The target was a DUF86 domain-containing protein from Hymenobacter, possibly one domain of it. Its binding site spanned helices and neighbouring loops, mixing hydrophobic and acidic side chains.

Target sequence: MHIRDEVLFLQRCRSAYELGTIIHDETLSRAVVRSLEIIGEATKHVPLAWRDAYSQVQWKGIAGIRDRMIHHYFDIDFEIVAAVLENDLDTLGKTVALMLSELIDNPLHFS

Starting nanobody (VHH), numbered sequentially: EVQLVESGGGQVETGGSLRLSCQASGSISIFNALAWFRQRPGKEREFVATIFRSSGRTTYGSSVKGRFTISRDNAKSTVYLQMNSLKPEDTAVYYCYARRGYGPSWGQGTQVTVSS

In silico complex, binder last:
Amino acid sequence: MHIRDEVLFLQRCRSAYELGTIIHDETLSRAVVRSLEIIGEATKHVPLAWRDAYSQVQWKGIAGIRDRMIHHYFDIDFEIVAAVLENDLDTLGKTVALMLSELIDNPLHFS
Amino acid sequence: EVQLVESGGGQVETGGSLRLSCQASGSISIFNALAWFRQRPGKEREFVATIFRSSGRTTYGSSVKGRFTISRDNAKSTVYLQMNSLKPEDTAVYYCYARRGYGPSWGQGTQVTVSS
Repeated sequence: MHIRDEVLFLQRCRSAYELGTIIHDETLSRAVVRSLEIIGEATKHVPLAWRDAYSQVQWKGIAGIRDRMIHHYFDIDFEIVAAVLENDLDTLGKTVALMLSELIDNPLHFS
Repeated sequence: EVQLVESGGGQVETGGSLRLSCQASGSISIFNALAWFRQRPGKEREFVATIFRSSGRTTYGSSVKGRFTISRDNAKSTVYLQMNSLKPEDTAVYYCYARRGYGPSWGQGTQVTVSS
């Protein structure tokens, strides 16, 4: 699942670098923004029933994260990038792990 | 292209204070983030402080938190760094930084020297 892979990458970045370094380094910030875009797009494909069941995640905000971060090609809201890295990343990672565990344990649990 | 010029550097004793200024050649209100970086002798350039456009929220590097304050004056197109309780390890060239997208603008740097 792309969400899990991207969260793991972002968590590695956060462990290796200070937040101010991540958001101001051109190479790291490009990689982080791209990972958040992938997460946002993949979130749109999470079924509503699952999003309702795991409401600890701010699914609407994550699904719209590209539009929240990027206003024009040259105007990127790095405050949102910083906030997601600080506040939302771990909850998303734990929740996606639980969702994957549920699918493996209950493969016929579909509506 | 915005030009950034730092001033206010100099020599100060341990425990002292300095205020750095960064004058921009144009409006600073277009930048999502304004920041200060520094390069200590023999070290890589490191993050010091950021102020964000939308909320005015600030963040600081762990070694300066509680002692340094970043601020801005949009009318004067100026960014400030108030440095209090200075230590010898704060000795560095301090750089002003402005960013809207991925391409940052840097100032030339101003030397701060903190003597024992």

All structures and binding outcomes described here were computed, not measured. Each variant was made from the best design so far, called the reference, and compared with it. Substitutions always refer to the binder.

## Variant 1

With Asn32Gly, Ala35Lys and Phe52Ile applied, predicted binding was greatly reduced. No reliable pose emerged. In the reference, Asn32 had hydrogen-bonded to the backbone of target Phe78, Ala35 had touched target His24, and Phe52 had rested against target Ile23, Phe78 and Glu79.

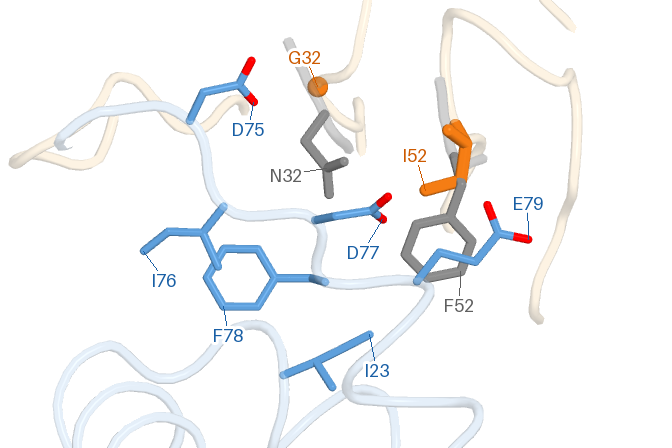
Phe52Ile and Asn32Gly, overlaid on the earlier pose near target Ile23 and Asp75 to Glu79, with old side chains gray, new ones orange and target residues blue. Throughout, dashed lines are the polar contacts of just the one model drawn; a bond that most other predictions lack is treated as absent in the text.

## Variant 2

With Phe52Arg and Ser54Thr, both in CDR2, the binder was predicted to grip far worse. It could not be placed confidently. A charged arginine plausibly suited target Ile23 and Phe78 poorly, though Ser54's hydrogen bond to target Glu79 was also at stake.

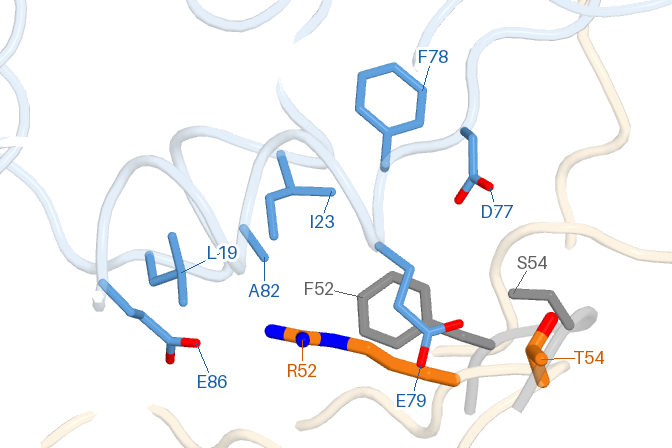
Phe52Arg and Ser54Thr near target Ile23, Phe78 and Glu79.

## Variant 3

The Asn32Arg and Ser54Thr variant was affinity-neutral in the predictions, and was not kept. Arg32 in CDR1 formed salt bridges with target Asp75 and Asp77, but binder Arg53 lost its own to Asp75, and Thr54 only grazed target Glu79. Gains and losses may have cancelled.

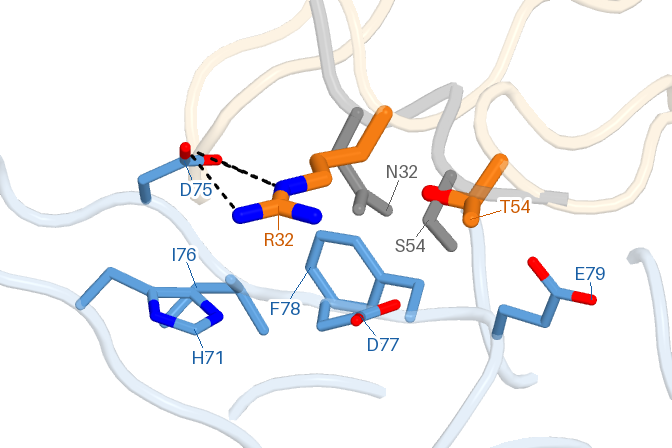
Asn32Arg and Ser54Thr near target His71, Asp75, Asp77 and Glu79.

## Variant 4

With Ser55Arg, Arg57Asn and Arg100Asp applied, predicted binding was maintained, and the reference stayed. Position 57 traded a salt bridge with target Glu86 for hydrogen bonds to Glu79, which Arg55 also engaged. This perhaps offset Asp100 in CDR3 losing hold of target Asp75 and Ile76.

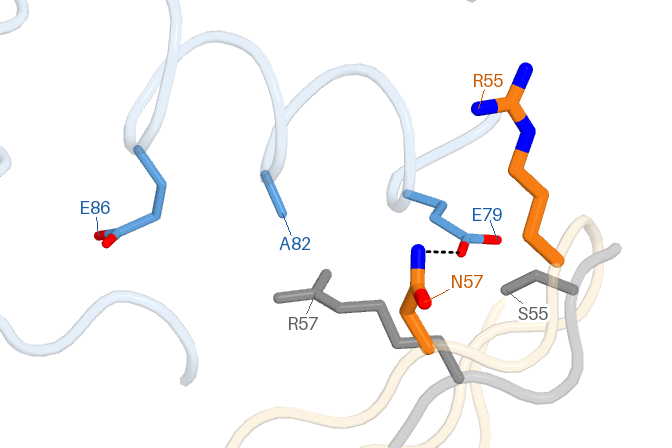
Arg57Asn and Ser55Arg near target Glu79, Ala82 and Glu86.

## Variant 5

With Phe52Leu, Ser54Arg and Ser55Asp, the modelled grip was much weaker. No dependable pose was found. The substitutions removed the aromatic ring and the serine hydroxyls that had bonded to target Glu79, while adding a potentially repulsive negative charge.

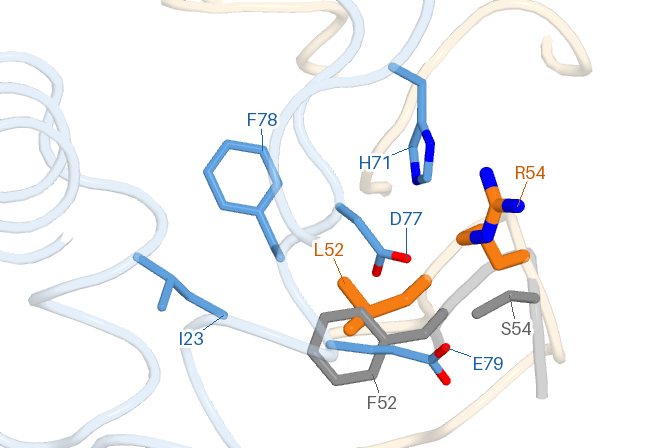
Phe52Leu and Ser54Arg near target Ile23, Asp77, Phe78 and Glu79.

## Variant 6

The Thr59Val and Arg99Lys variant was predicted to enhance affinity, and became the reference. Thr59 in CDR2 had lacked a stable contact, whereas Val59 packed against target Leu19. Lys99 in CDR3 stayed against target His24 and Phe78 but dropped the arginine's hydrogen bonds. Added hydrophobic contact may have outweighed that loss.

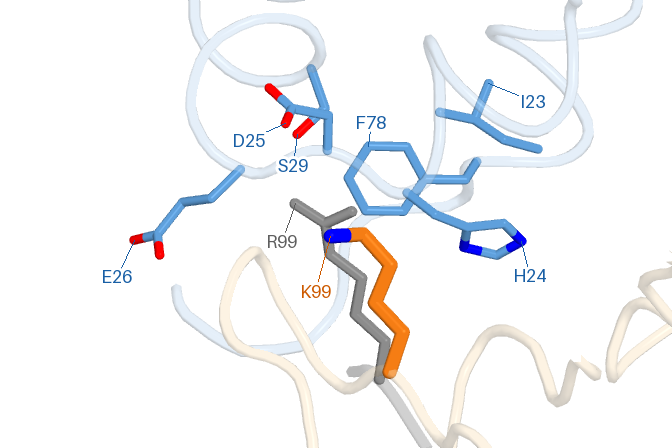
Arg99Lys near target Ile23, His24, Ser29 and Phe78.

## Variant 7

With Lys99Arg and Tyr102Phe applied, computed binding was essentially unchanged, so neither was adopted. Arg99 recovered its hydrogen bonds to target Ile23, His24 and Ser29. Phe102 in CDR3 kept the tyrosine's packing on target Arg30, Val33, Ile76 and Phe78 but left Glu26 and Ser29. Binder Val59 lost target Leu19.

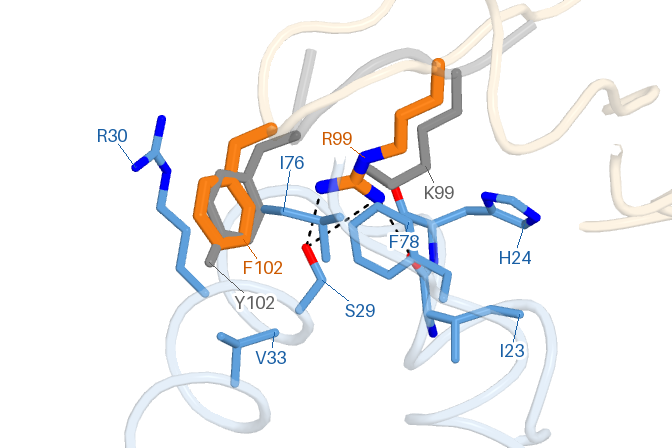
Tyr102Phe and Lys99Arg near target His24, Ser29, Val33 and Phe78.

## Variant 8

With Ala33Pro and Ser54Asn, the binder was expected to grip about the same, and the reference stood. Pro33 in CDR1 nestled against target His24 and Phe78, where alanine had only brushed His24. Asn54 gave up the serine's hydrogen bond to target Glu79, possibly balancing the extra packing.

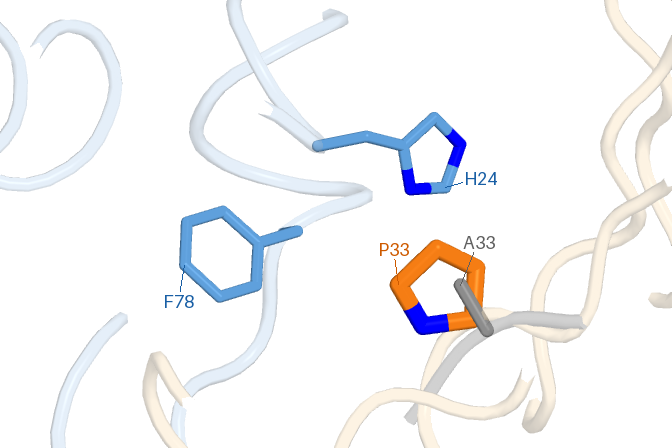
Ala33Pro near target His24 and Phe78.

## Variant 9

The Arg57Ser and Gly103Ser variant raised predicted affinity, and both substitutions were carried forward. Ser57 exchanged the salt bridge with target Glu86 for a hydrogen bond to Glu79. Ser103 in CDR3 bonded to target Glu26, where glycine had made no lasting contact. Small hydroxyl donors seemed to suit these carboxylates, though neither was tested alone.

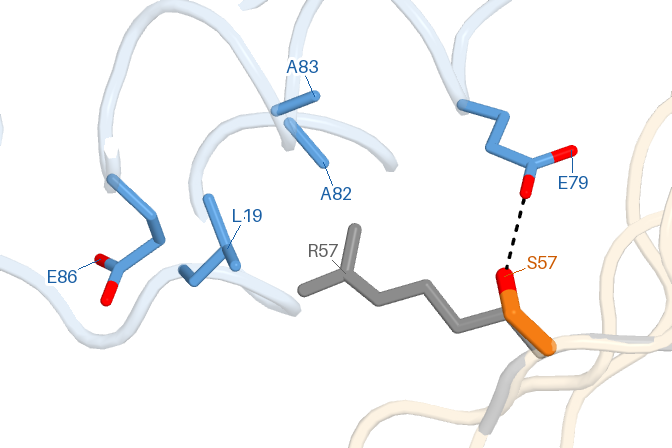
Arg57Ser near target Glu79 and Glu86.

## Variant 10

With Phe52Val and Tyr102Phe applied, predicted binding fell sharply. No credible pose remained. Phe102 had been tolerated in variant 7, so suspicion fell on valine, probably too short to cover target Ile23, Phe78, Glu79 and Ala82 as Phe52 had.

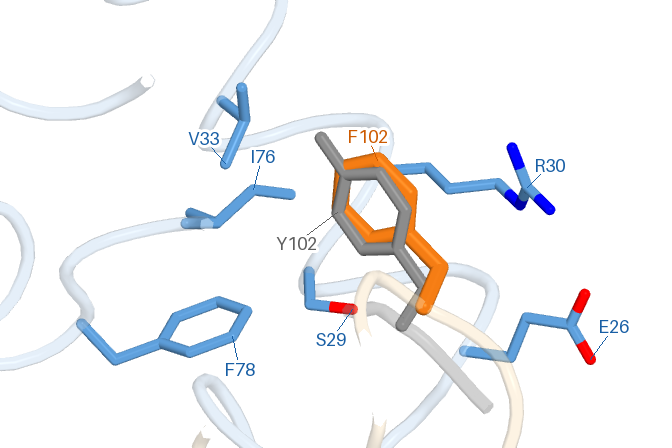
Tyr102Phe near target Arg30, Val33, Ile76 and Phe78.

## Variant 11

With Ser54Phe and Ser57Val, the binder was predicted to grip worse. Both serines had hydrogen-bonded to target Glu79. Val57 merely packed against it and Phe54 hardly reached target Asp75, so the carboxylate was presumably left short of polar partners.

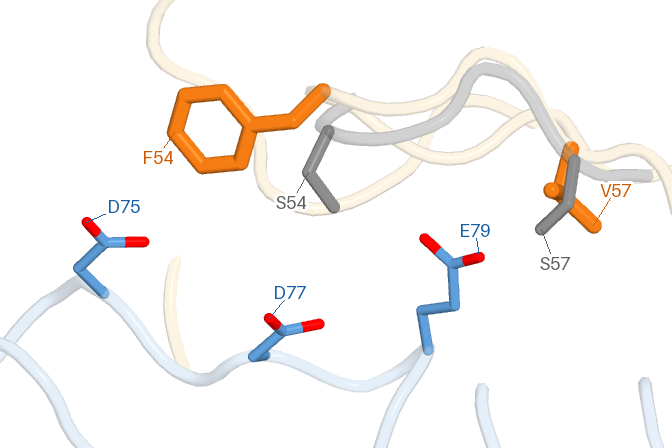
Ser57Val and Ser54Phe near target Asp75, Asp77 and Glu79.

## Variant 12

The Asn32Ser and Ser103Ala variant was computed to be affinity-neutral, and was set aside. Ser32 replaced the asparagine's packing and its backbone bond at target Phe78 with a bond to the Ile76 backbone. Ala103 lost the hydrogen bond to target Glu26, suggesting that this bond mattered little.

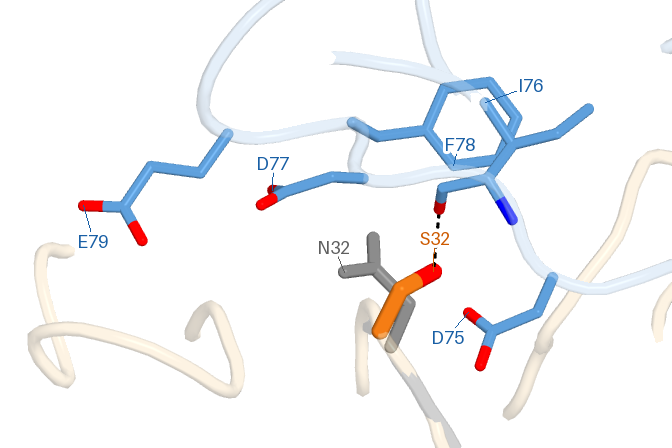
Asn32Ser near target Ile76, Asp77 and Phe78.

## Variant 13

With Asn32Ser and Tyr102Trp applied, predicted binding was reduced. Ser32 behaved as before, and Trp102 kept most of the tyrosine's contacts. However, binder Lys99 stopped packing on target His24, and Arg100 lost target Asp75 and Ile76. The larger ring may have displaced its CDR3 neighbours.

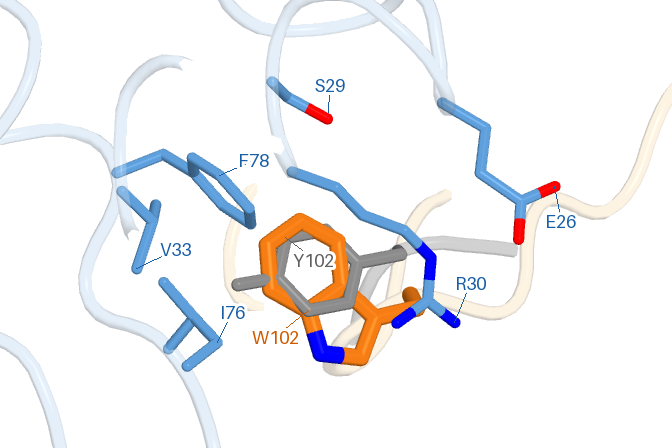
Tyr102Trp near target Ser29, Arg30, Val33, Ile76 and Phe78.

## Variant 14

With Ser54Asn, Tyr97Gly and Tyr102Phe, the modelled grip improved, making this the reference. Asn54 lost the bond to target Glu79, Gly97 in CDR3 lost the tyrosine's hydrogen bonds and packing at target His24, and Phe102 left target Glu26. Although binder Asn32 gained bonds to target Asp75 and Ile76, the contacts did not readily explain the improvement.

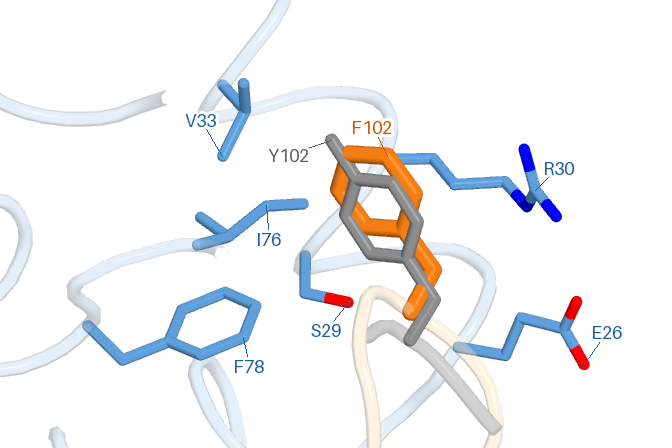
Tyr102Phe near target Glu26, Arg30, Val33, Ile76 and Phe78.

## Variant 15

The Phe52Tyr and Ser55Asp variant lowered predicted affinity severely. Its placement was uncertain. Tyrosine added a hydroxyl to the ring that had lain against target Ile23 and Phe78, while aspartate put a like charge where serine had bonded to target Glu79. Either could have been responsible.

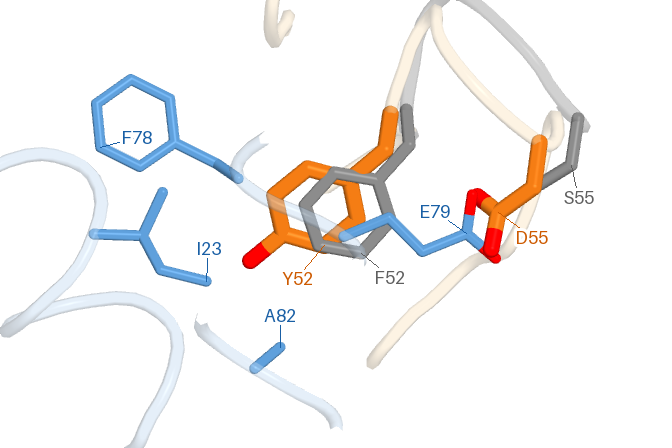
Phe52Tyr and Ser55Asp, overlaid on the earlier pose near target Ile23, Phe78, Glu79 and Ala82.

## Variant 16

With Arg53Lys, Ser57Phe and Arg100Asp applied, computed binding weakened. Lys53 preserved the salt bridge with target Asp75, but Phe57 could only pack against target Glu79, and Asp100 lost contact with target Phe74. As in variant 11, removing the hydrogen bond at position 57 was a plausible cost.

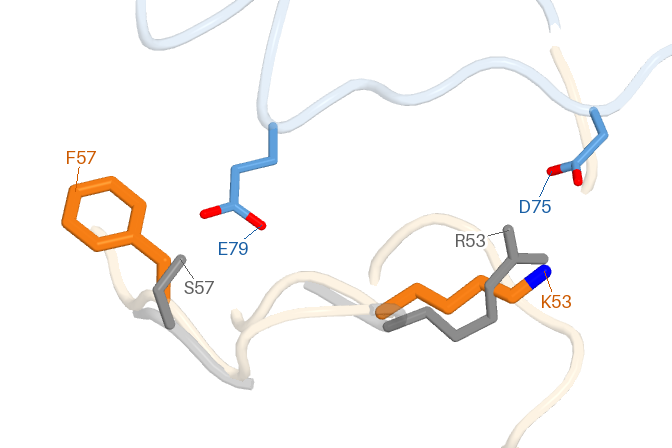
Ser57Phe and Arg53Lys near target Asp75 and Glu79.

## Variant 17

With Ala35Ile and Phe102Asp, the binder was expected to grip worse. Ile35 in CDR1 touched target His24 as alanine had. Asp102 formed a salt bridge with target Arg30 but abandoned Ser29, Val33, Ile76 and Phe78. The charge pair apparently could not replace that largely hydrophobic packing.

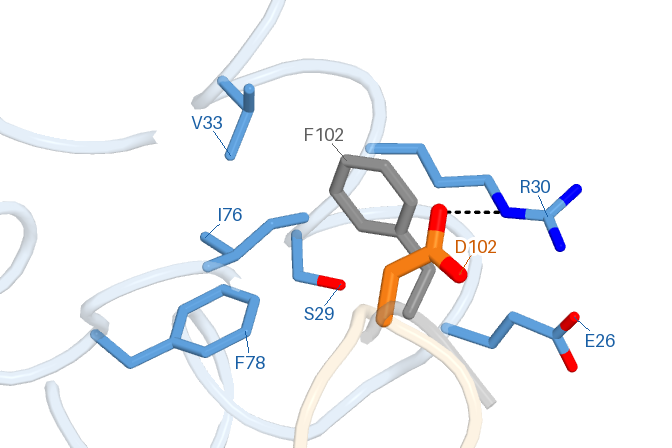
Phe102Asp near target Arg30, Val33, Ile76 and Phe78.

## Variant 18

The Ala33Gln and Ser55Glu variant was predicted to reduce affinity greatly. Gln33 added packing on target Ile23 and His24, but binder Thr50 lost its hydrogen bond to His24. Glu55 lay against target Glu79, bonding through its own backbone, so charge repulsion was a likely contributor.

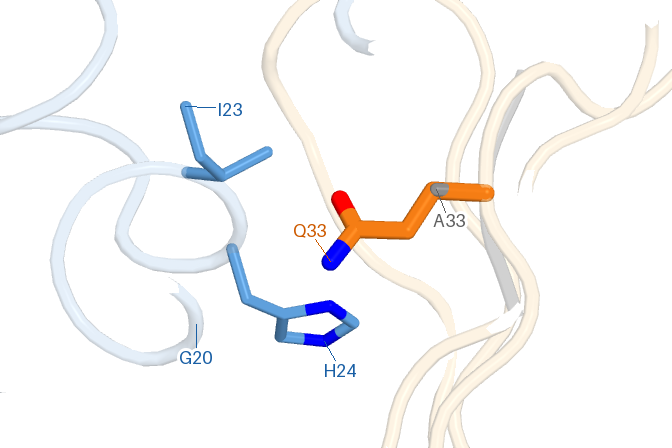
Ala33Gln near target Gly20, Ile23 and His24.

## What the target favored

Variant 14 was the best design overall, carrying Ser54Asn, Arg57Ser, Thr59Val, Tyr97Gly, Arg99Lys, Tyr102Phe and Gly103Ser. It was predicted to bind far better than the start, with moderate confidence in its interface.

Final sequence: EVQLVESGGGQVETGGSLRLSCQASGSISIFNALAWFRQRPGKEREFVATIFRNSGSTVYGSSVKGRFTISRDNAKSTVYLQMNSLKPEDTAVYYCGAKRGFSPSWGQGTQVTVSS

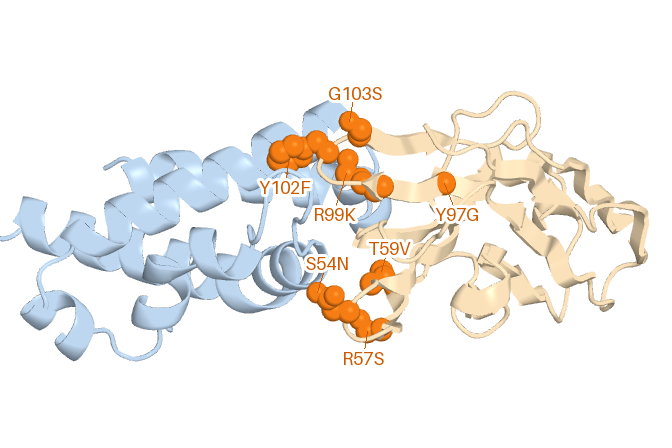
The final complex, with the target pale blue, the binder pale orange and side chains that differ from the start as orange spheres.

The predictions favored aromatic rings on the target's hydrophobic patches: Phe at binder position 52 against target Ile23 and Phe78, and Phe or Tyr at 102 against target Val33, Ile76 and Phe78. Every variant replacing Phe52 fared far worse, although each carried other substitutions too. Binder Val59 added packing on target Leu19, and either Lys or Arg at 99 fitted against target His24 and Phe78.

The acidic part of the site favored hydrogen-bond donors and positive charge, with binder Ser55 and Ser57 at target Glu79, and binder Asn32 and Arg53 at target Asp75. The predictions argued against acidic residues at binder position 55, hydrophobic ones at 57, and Trp or Asp at 102, though none was tested in isolation.